The starting design was a nanobody (VHH) modelled against the type IV pilus assembly protein PilZ from Archangiaceae, where it lay across several strands and their adjoining loops.

Target sequence: MTGPERRRHRRFRVRLSVQFLRGEVEVAGEIFNISCSGCLLVTPVALKPGEQVAVHLPSLGSQLMSFRVVRVRPVGPWFAVATAFEPNLPSEAALEELATREPASDDEPEHLF

Starting design: QLQLVESGGGLVQAGGSLRLSCTASGFNGIMGWFRQGPGKEREFVASILWGAGMAYYADSVKGRFTISRDNAKNTLYLQMNSLKSEDTAVYYCAASTYFSDESGTNEDGYDYWGKGTRVTVSS

The predicted pose of the binder on its target:
């Protein structure tokens, strides 16, 4: 219906250190929230909308997930990157368990994607 | 709502050191330090991410300044060593809510700013 890129699923606040591949270059980043449909990734590398990256997320029972970049917002030297997951979407149960293990600070605002 | 309160500014001789603090109430997202020198535009100094421990520095301060945070105290620090006269500025603590799909017009992506603390480096 309207707003297919808007988040309709429960978002879980997390602090996940990740590595992802951009071509042959391995890049560090941090996931600050995650839902069934995508996540917020923060990284020092300027990604572009439409770009696909492969991210290691062993915590979700998958060693490699494909993310598509939806939006990018610069934050100082960082880039806050809204992503959409490709076909292997995580279940809400898996995300709920992950959030228990990798909680974000209670002080962080919920002003996320 | 988030309040950022800087402290630790003052007068120091060139070659000296100062440690700035920024106490944040209610928020510990992406944080950083900016500064504005006399007659200059505000410029980035340093920023740090929460869980990954990644810190990023402006070239002009690398090797001399160290950013850190104490999440238990909701406090961001800037240790400034080997100070130079060009480091004279008002130093601002800044914090970002992460991404909002309708906004993102704030300067350099930081949404909250402190009032600043003045650092004067005498030669």

Numbering is sequential along each chain and follows no antibody scheme. All structures and effects described here came from computation, and none was measured in the laboratory.

Binder I30, F44, S47, L49, M54 and Y56 gathered around a largely nonpolar target patch comprising V42, V75, P77 and W78. Nearby, binder Y110 and D108 met target G76, while binder Y98 rested on target F32 and L40. Binder W50 reached target R15 and S105, and binder G51 made a backbone hydrogen bond to target E30.

The first variant, L49Y/W50R, scored far below the starting design. Binder L49 had nestled against target V42 and W78, and W50 against target R15, but the variant could not be placed reliably. Tyrosine may have crowded the patch, or the new arginine may have been repelled by R15.

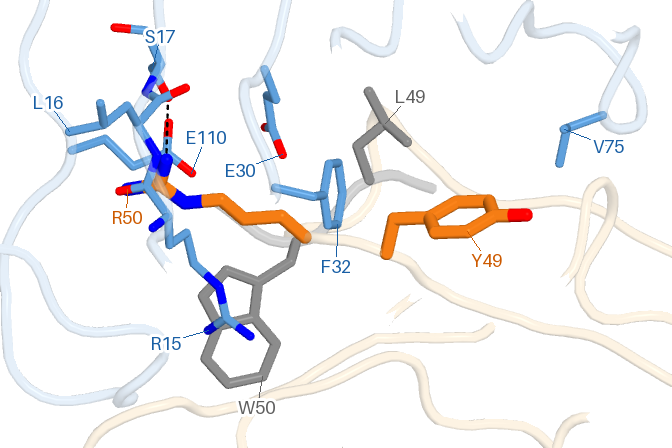
L49Y/W50R is shown near target R15, E30 and F32, with old side chains gray, new ones orange and target residues blue. Here and below, any dashes link polar atoms that lie close in one sampled model; the text follows the consensus of the predictions, so the two can differ.

S47T/I48T was predicted to be harmless, scoring about level with the start, and was not kept. Threonine retains a hydroxyl, and binder T47 preserved both the packing against target P77 and W78 and the hydrogen bond to W78. Position 48 still only grazed W78. The pose shifted, bringing binder Y98 against target R73 and A80 without a net gain.

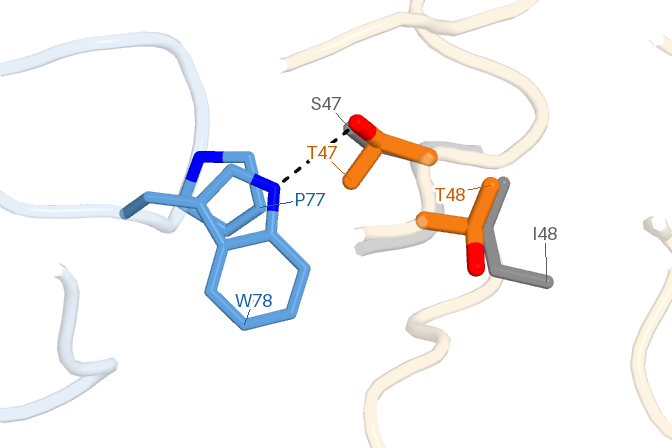
S47T/I48T is shown beside target P77 and W78.

S47E/D108L was predicted to be very harmful. Binder S47 had hydrogen-bonded to target W78, and D108 to target G76, but no dependable pose emerged for the variant. Because the G76 bond used only backbone atoms, leucine could in principle have kept it. A long, charged glutamate beside W78 is therefore the likelier culprit, though it was not tested alone.

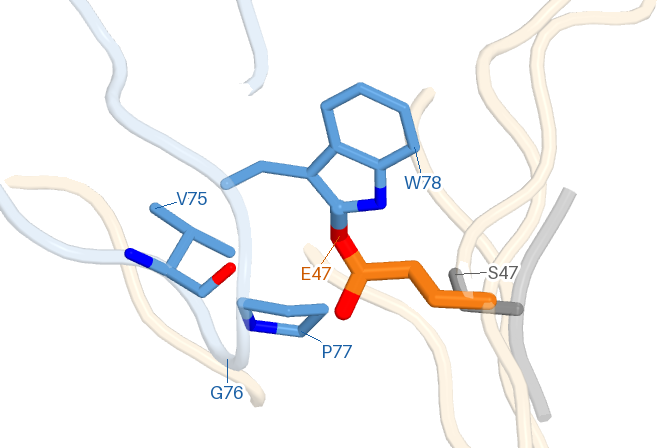
S47E is shown with target V75, G76, P77 and W78.

Predicted affinity decreased sharply with S47R/G51N/S100N. The binder's placement became uncertain. Arginine may have been too large for the serine's place by target P77 and W78, and replacing glycine may have strained the backbone that bonded to target E30. Binder S100 had made no lasting contact.

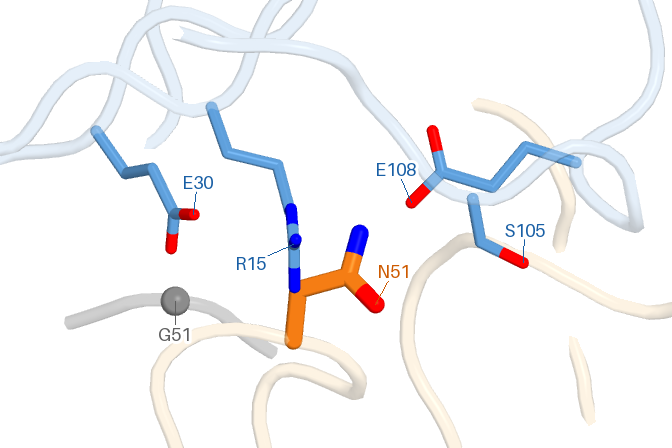
G51N is overlaid on the earlier pose near target R15 and E30.

N28T/D108N was predicted to improve binding and became the best design so far. Binder position 28 had no consistent target contact before or after, and N108 kept the backbone hydrogen bond with target G76. The pose shifted, but these contacts do not explain the gain. Both mutations were carried forward.

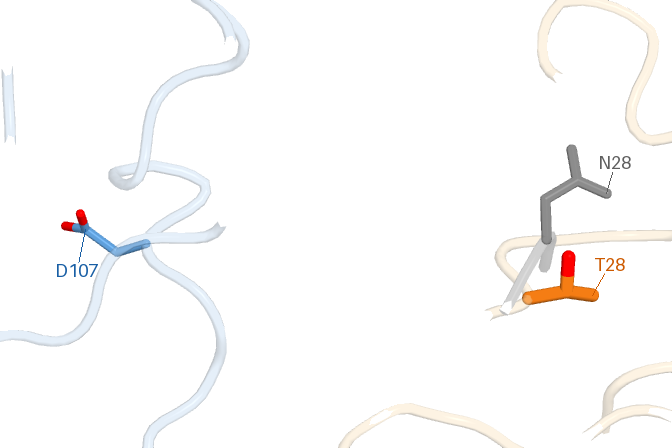
N28T is shown with target D107.

S47Y/L49M was predicted to destabilize the complex greatly. In the best design so far, binder L49 touched target E30, F32, V42 and W78, with S47 also against W78. The variant had no trustworthy pose. An aromatic ring probably did not fit in place of serine, although methionine may also have matched the surface less well than leucine.

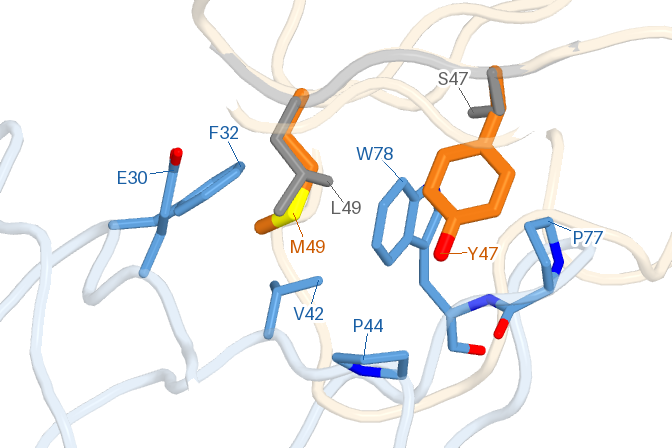
S47Y/L49M is overlaid on the earlier pose among target F32, V42, P77 and W78.

I30A/W50D/Y110I scored far below the best design so far. Binder I30 had covered target F32, V42 and V75, W50 had lain against target R15 and F32, and Y110 against target V75 and G76. Shrinking all three plausibly removed too much nonpolar surface, though no reliable model showed which loss mattered.

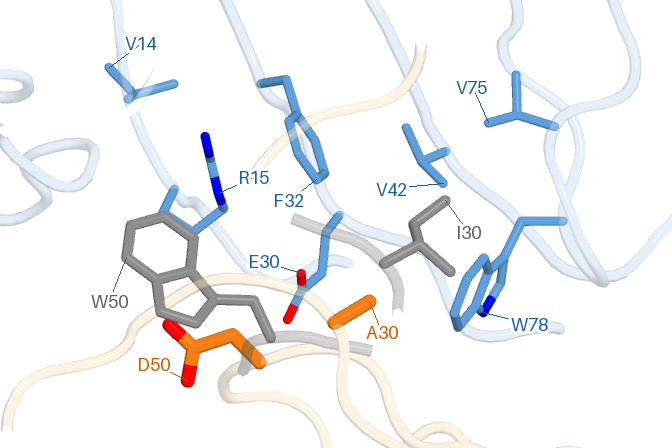
I30A and W50D are shown with target R15, F32, V42 and V75.

F99I/Y110R was predicted to impair binding severely. Binder F99 had only brushed target N33, whereas Y110 had covered target V75 and G76. The new contacts could not be established, but exchanging that ring for a flexible, charged chain beside a valine seems the more costly change.

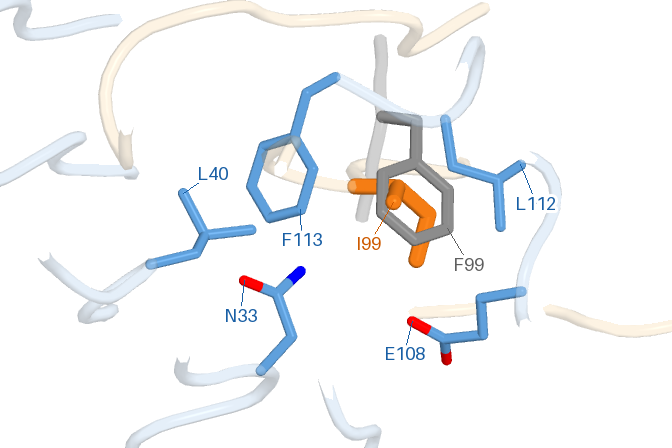
F99I is overlaid on the earlier pose near target N33 and L40.

With W50S/M54H, predicted affinity decreased greatly. Binder S50 formed hydrogen bonds to target E30 but gave up the tryptophan's contact with target R15 and F32. Binder H54 kept target A28 and W78 while losing G29, and binder F27 gained target E108. The new hydrogen bonds may have added little in competition with water, and histidine may have been too polar for its neighbours.

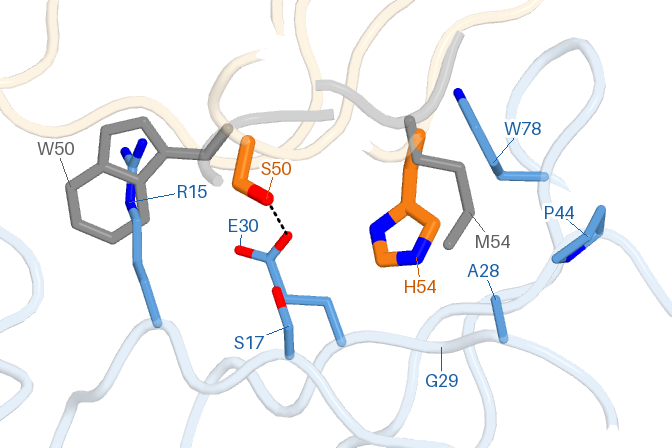
W50S/M54H is shown with target R15, A28, E30 and W78.

I48Y/L49N/M54F was predicted to be strongly harmful. No convincing arrangement of the complex was found. Asparagine put a polar amide where binder L49 had met target F32, V42 and W78, which probably weakened the hydrophobic centre. The rings added at 48 and 54, both positions near W78, may also have caused crowding.

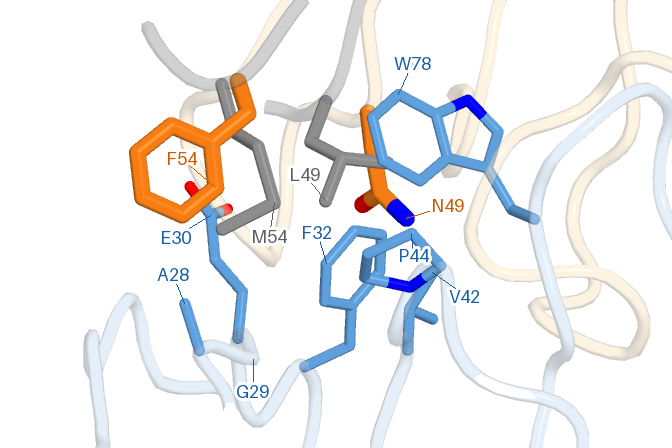
L49N and M54F are overlaid on the earlier pose with target A28, F32, V42 and W78.

I48W/W50Y scored far below the best design so far. Binder I48 had hardly reached target W78, W50 had leaned on target R15 and F32, and the variant's pose was unresolved. Since I48 contributed so little directly, tryptophan there may have disturbed the nanobody's own packing, although the smaller ring at 50 cannot be ruled out.

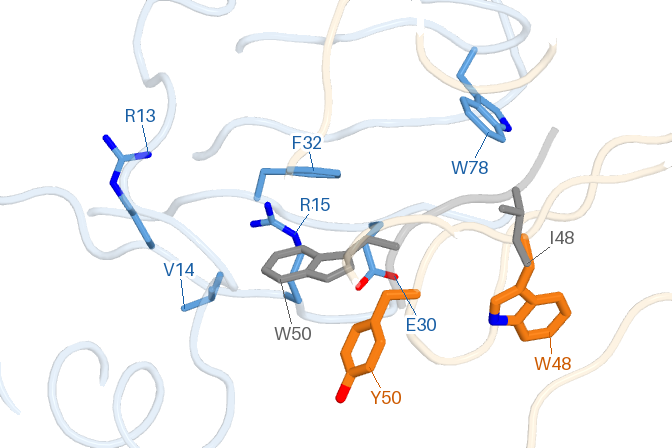
I48W/W50Y is shown near target R15, F32 and W78.

W50T/M54L/Y98V was predicted to stabilize the complex, and all three mutations entered the best design so far. Binder V98 kept the tyrosine's contacts with target F32 and L40 and added a backbone hydrogen bond to target R73. Binder L54 stayed against target A28 and W78, while T50 made no persistent contact. As the pose shifted, binder A52 gained target E30 and L49 lost target F32. Compact aliphatic side chains at 54 and 98 may have seated the binder better, but no single mutation can take the credit.

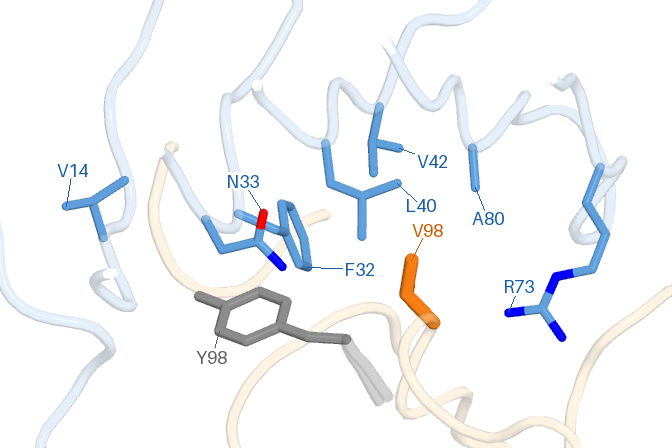
Y98V is shown among target F32, L40 and R73.

I30Y/T97F was predicted to impair binding. Binder I30 had touched target F32, V75 and W78, whereas Y30 reached only W78. Binder position 97 moved from target F113 to target E108 and P109. The pose was different, suggesting that the added rings did not fit the previous arrangement.

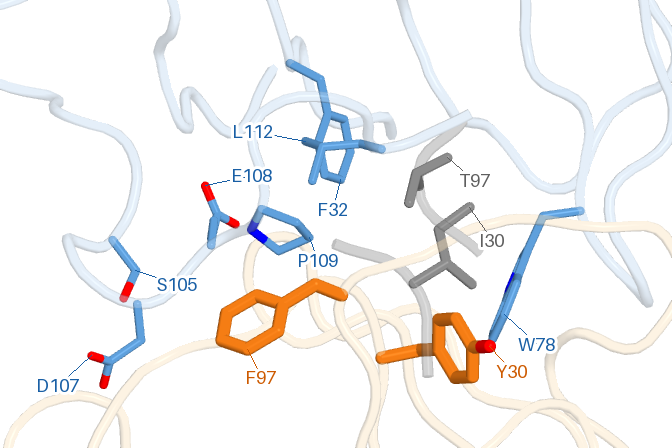
I30Y/T97F is shown with target F32, W78, E108 and P109.

Predicted affinity decreased steeply with I30E/A55Q/V98K. Binder I30 and V98 had both rested on target F32 and its nonpolar neighbours, while A55 had scarcely met target W78. The variant could not be positioned with confidence. Burying two charges on that surface would probably be expensive, since each must shed its bound water.

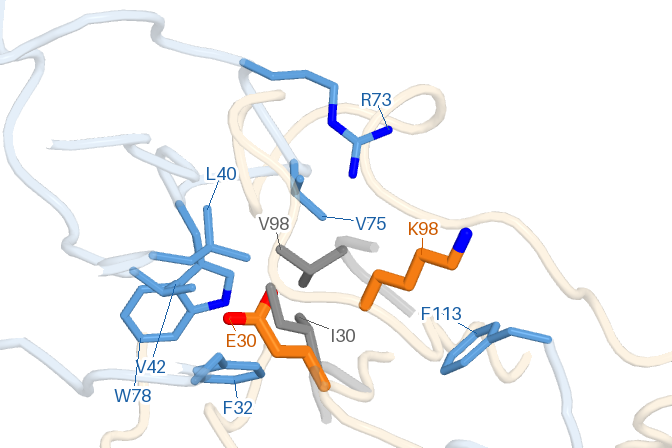
I30E and V98K are overlaid on the earlier pose with target F32, L40, V75 and W78.

A52G/L54I scored below the best design so far. Binder G52 kept the backbone hydrogen bond to target E30 but lost alanine's packing there. Binder I54 added target G29 to A28 and W78, and T50 gained hydrogen bonds to target R15 and E30. Extra contacts thus did not ensure a better result, perhaps because glycine loosened the loop or isoleucine's branching fitted less well.

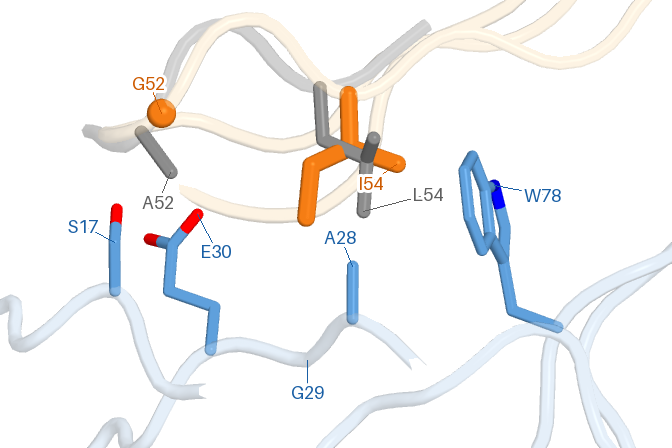
A52G/L54I is shown with target A28, G29, E30 and W78.

S47L/Y110H was predicted to destabilize the complex severely. It yielded no credible pose. Leucine lacks the hydroxyl that binder S47 could offer target W78 and needs more room, while histidine would present a smaller, more polar ring to target V75 and G76. Either could have contributed.

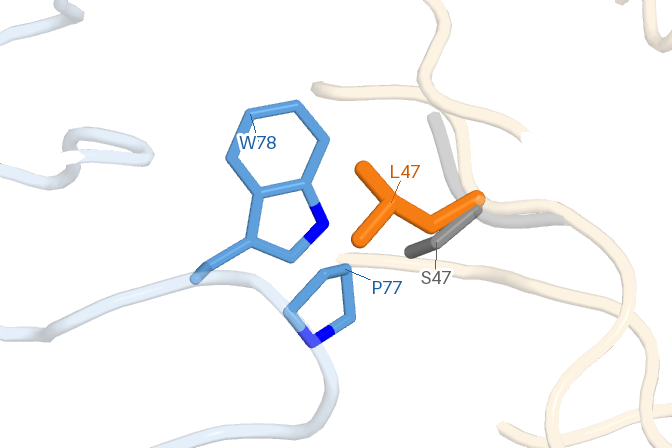
S47L is overlaid on the earlier pose beside target P77 and W78.

T50W/N108D was predicted to be helpful and became the best design so far, restoring two starting residues. Unlike T50, binder W50 lightly touched target R15, E30 and P103, and D108 kept the backbone bond with target G76. The pose shifted, so binder F27 met target R13 and V98 lost its bond to target R73. These modest changes do not clearly explain the gain, but the result suggests that W50T and D108N need not have driven the earlier improvements.

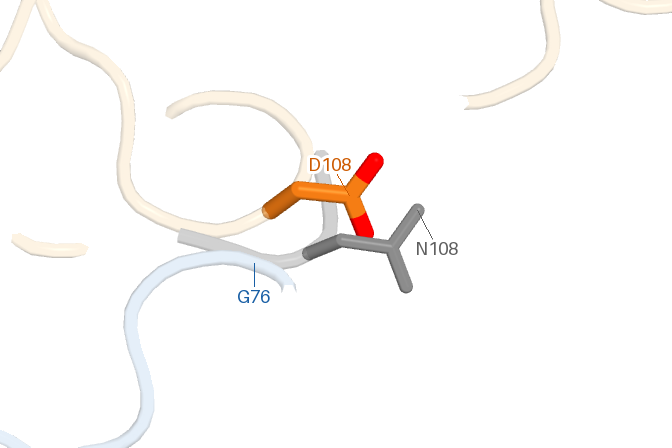
N108D is shown beside target G76.

A55P/F99L was predicted to be harmful. Binder L99 retained target R13 but lost N33, and position 55 still only skimmed target W78. Binder L54 and V98 gained contacts, but I30 lost target F32 and V42, and A52 lost target S17. The smaller side chain at 99 or proline's rigid backbone may have drawn the binder off the nonpolar patch.

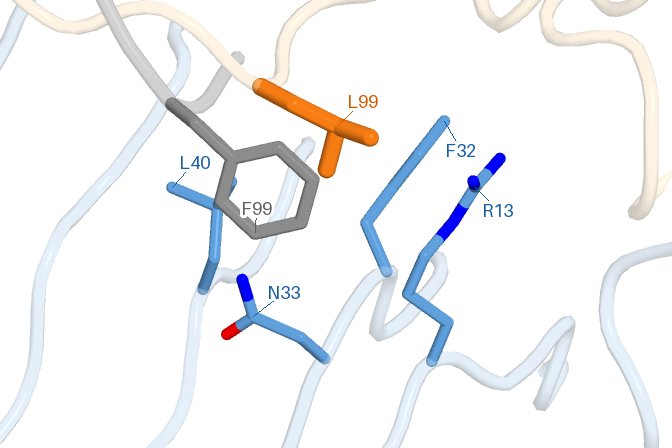
F99L is shown with target R13, F32, N33 and L40.

S47V/D108W scored far below the best design so far. Without a reliable pose, the fate of the bonds to target W78 and G76 was unknown. Valine resembles the tolerated threonine in size but has no hydroxyl, which points to a role for the hydrogen bond at binder position 47. A bulky tryptophan at 108 could also have been responsible.

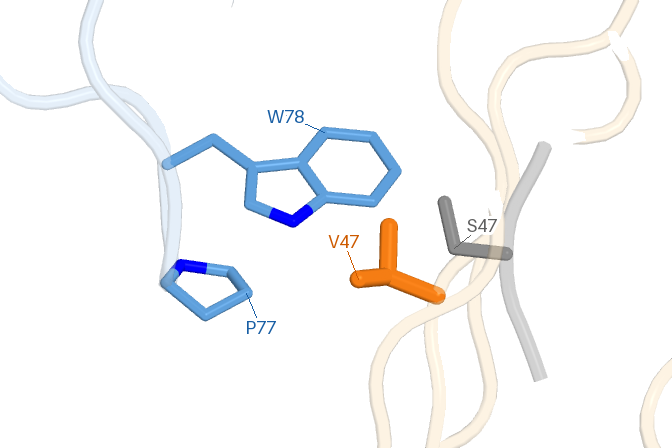
S47V is shown beside target P77 and W78.

The best design overall was the one produced by T50W/N108D. It differed from the start by N28T/M54L/Y98V, scored far above it and had a confidently predicted interface.

Final design: QLQLVESGGGLVQAGGSLRLSCTASGFTGIMGWFRQGPGKEREFVASILWGAGLAYYADSVKGRFTISRDNAKNTLYLQMNSLKSEDTAVYYCAASTVFSDESGTNEDGYDYWGKGTRVTVSS

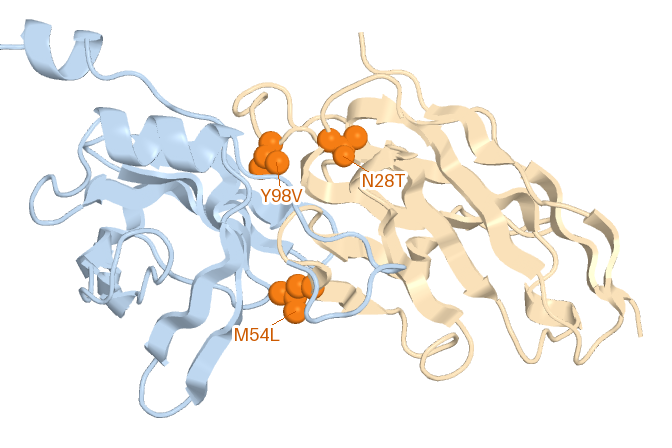
The whole final complex is shown with the target pale blue, the binder pale orange and the side chains that differ from the start as orange spheres.

The predictions favored a binder that covers target F32, L40, V42, V75, P77 and W78 with closely fitting nonpolar side chains. In the binder, these were aliphatic I30, L49, L54 and V98, flanked by aromatic F44, Y56 and Y110. Binder position 47 did best with a small hydroxyl side chain, serine or threonine, bonded to target W78. Binder G51 and A52 supplied backbone bonds to target E30, as did aspartate or asparagine at 108 to target G76. At the rim, binder F27 and F99 met target R13, and binder R69 and D101 formed salt bridges with target D106 and R71, respectively.

The predictions disfavored variants with charge at binder position 30 or 98, a ring at 30, a bulky or hydroxyl-free residue at 47, or any tested replacement of L49, F99 or Y110. Because every variant combined mutations, these preferences are inferences from the whole series.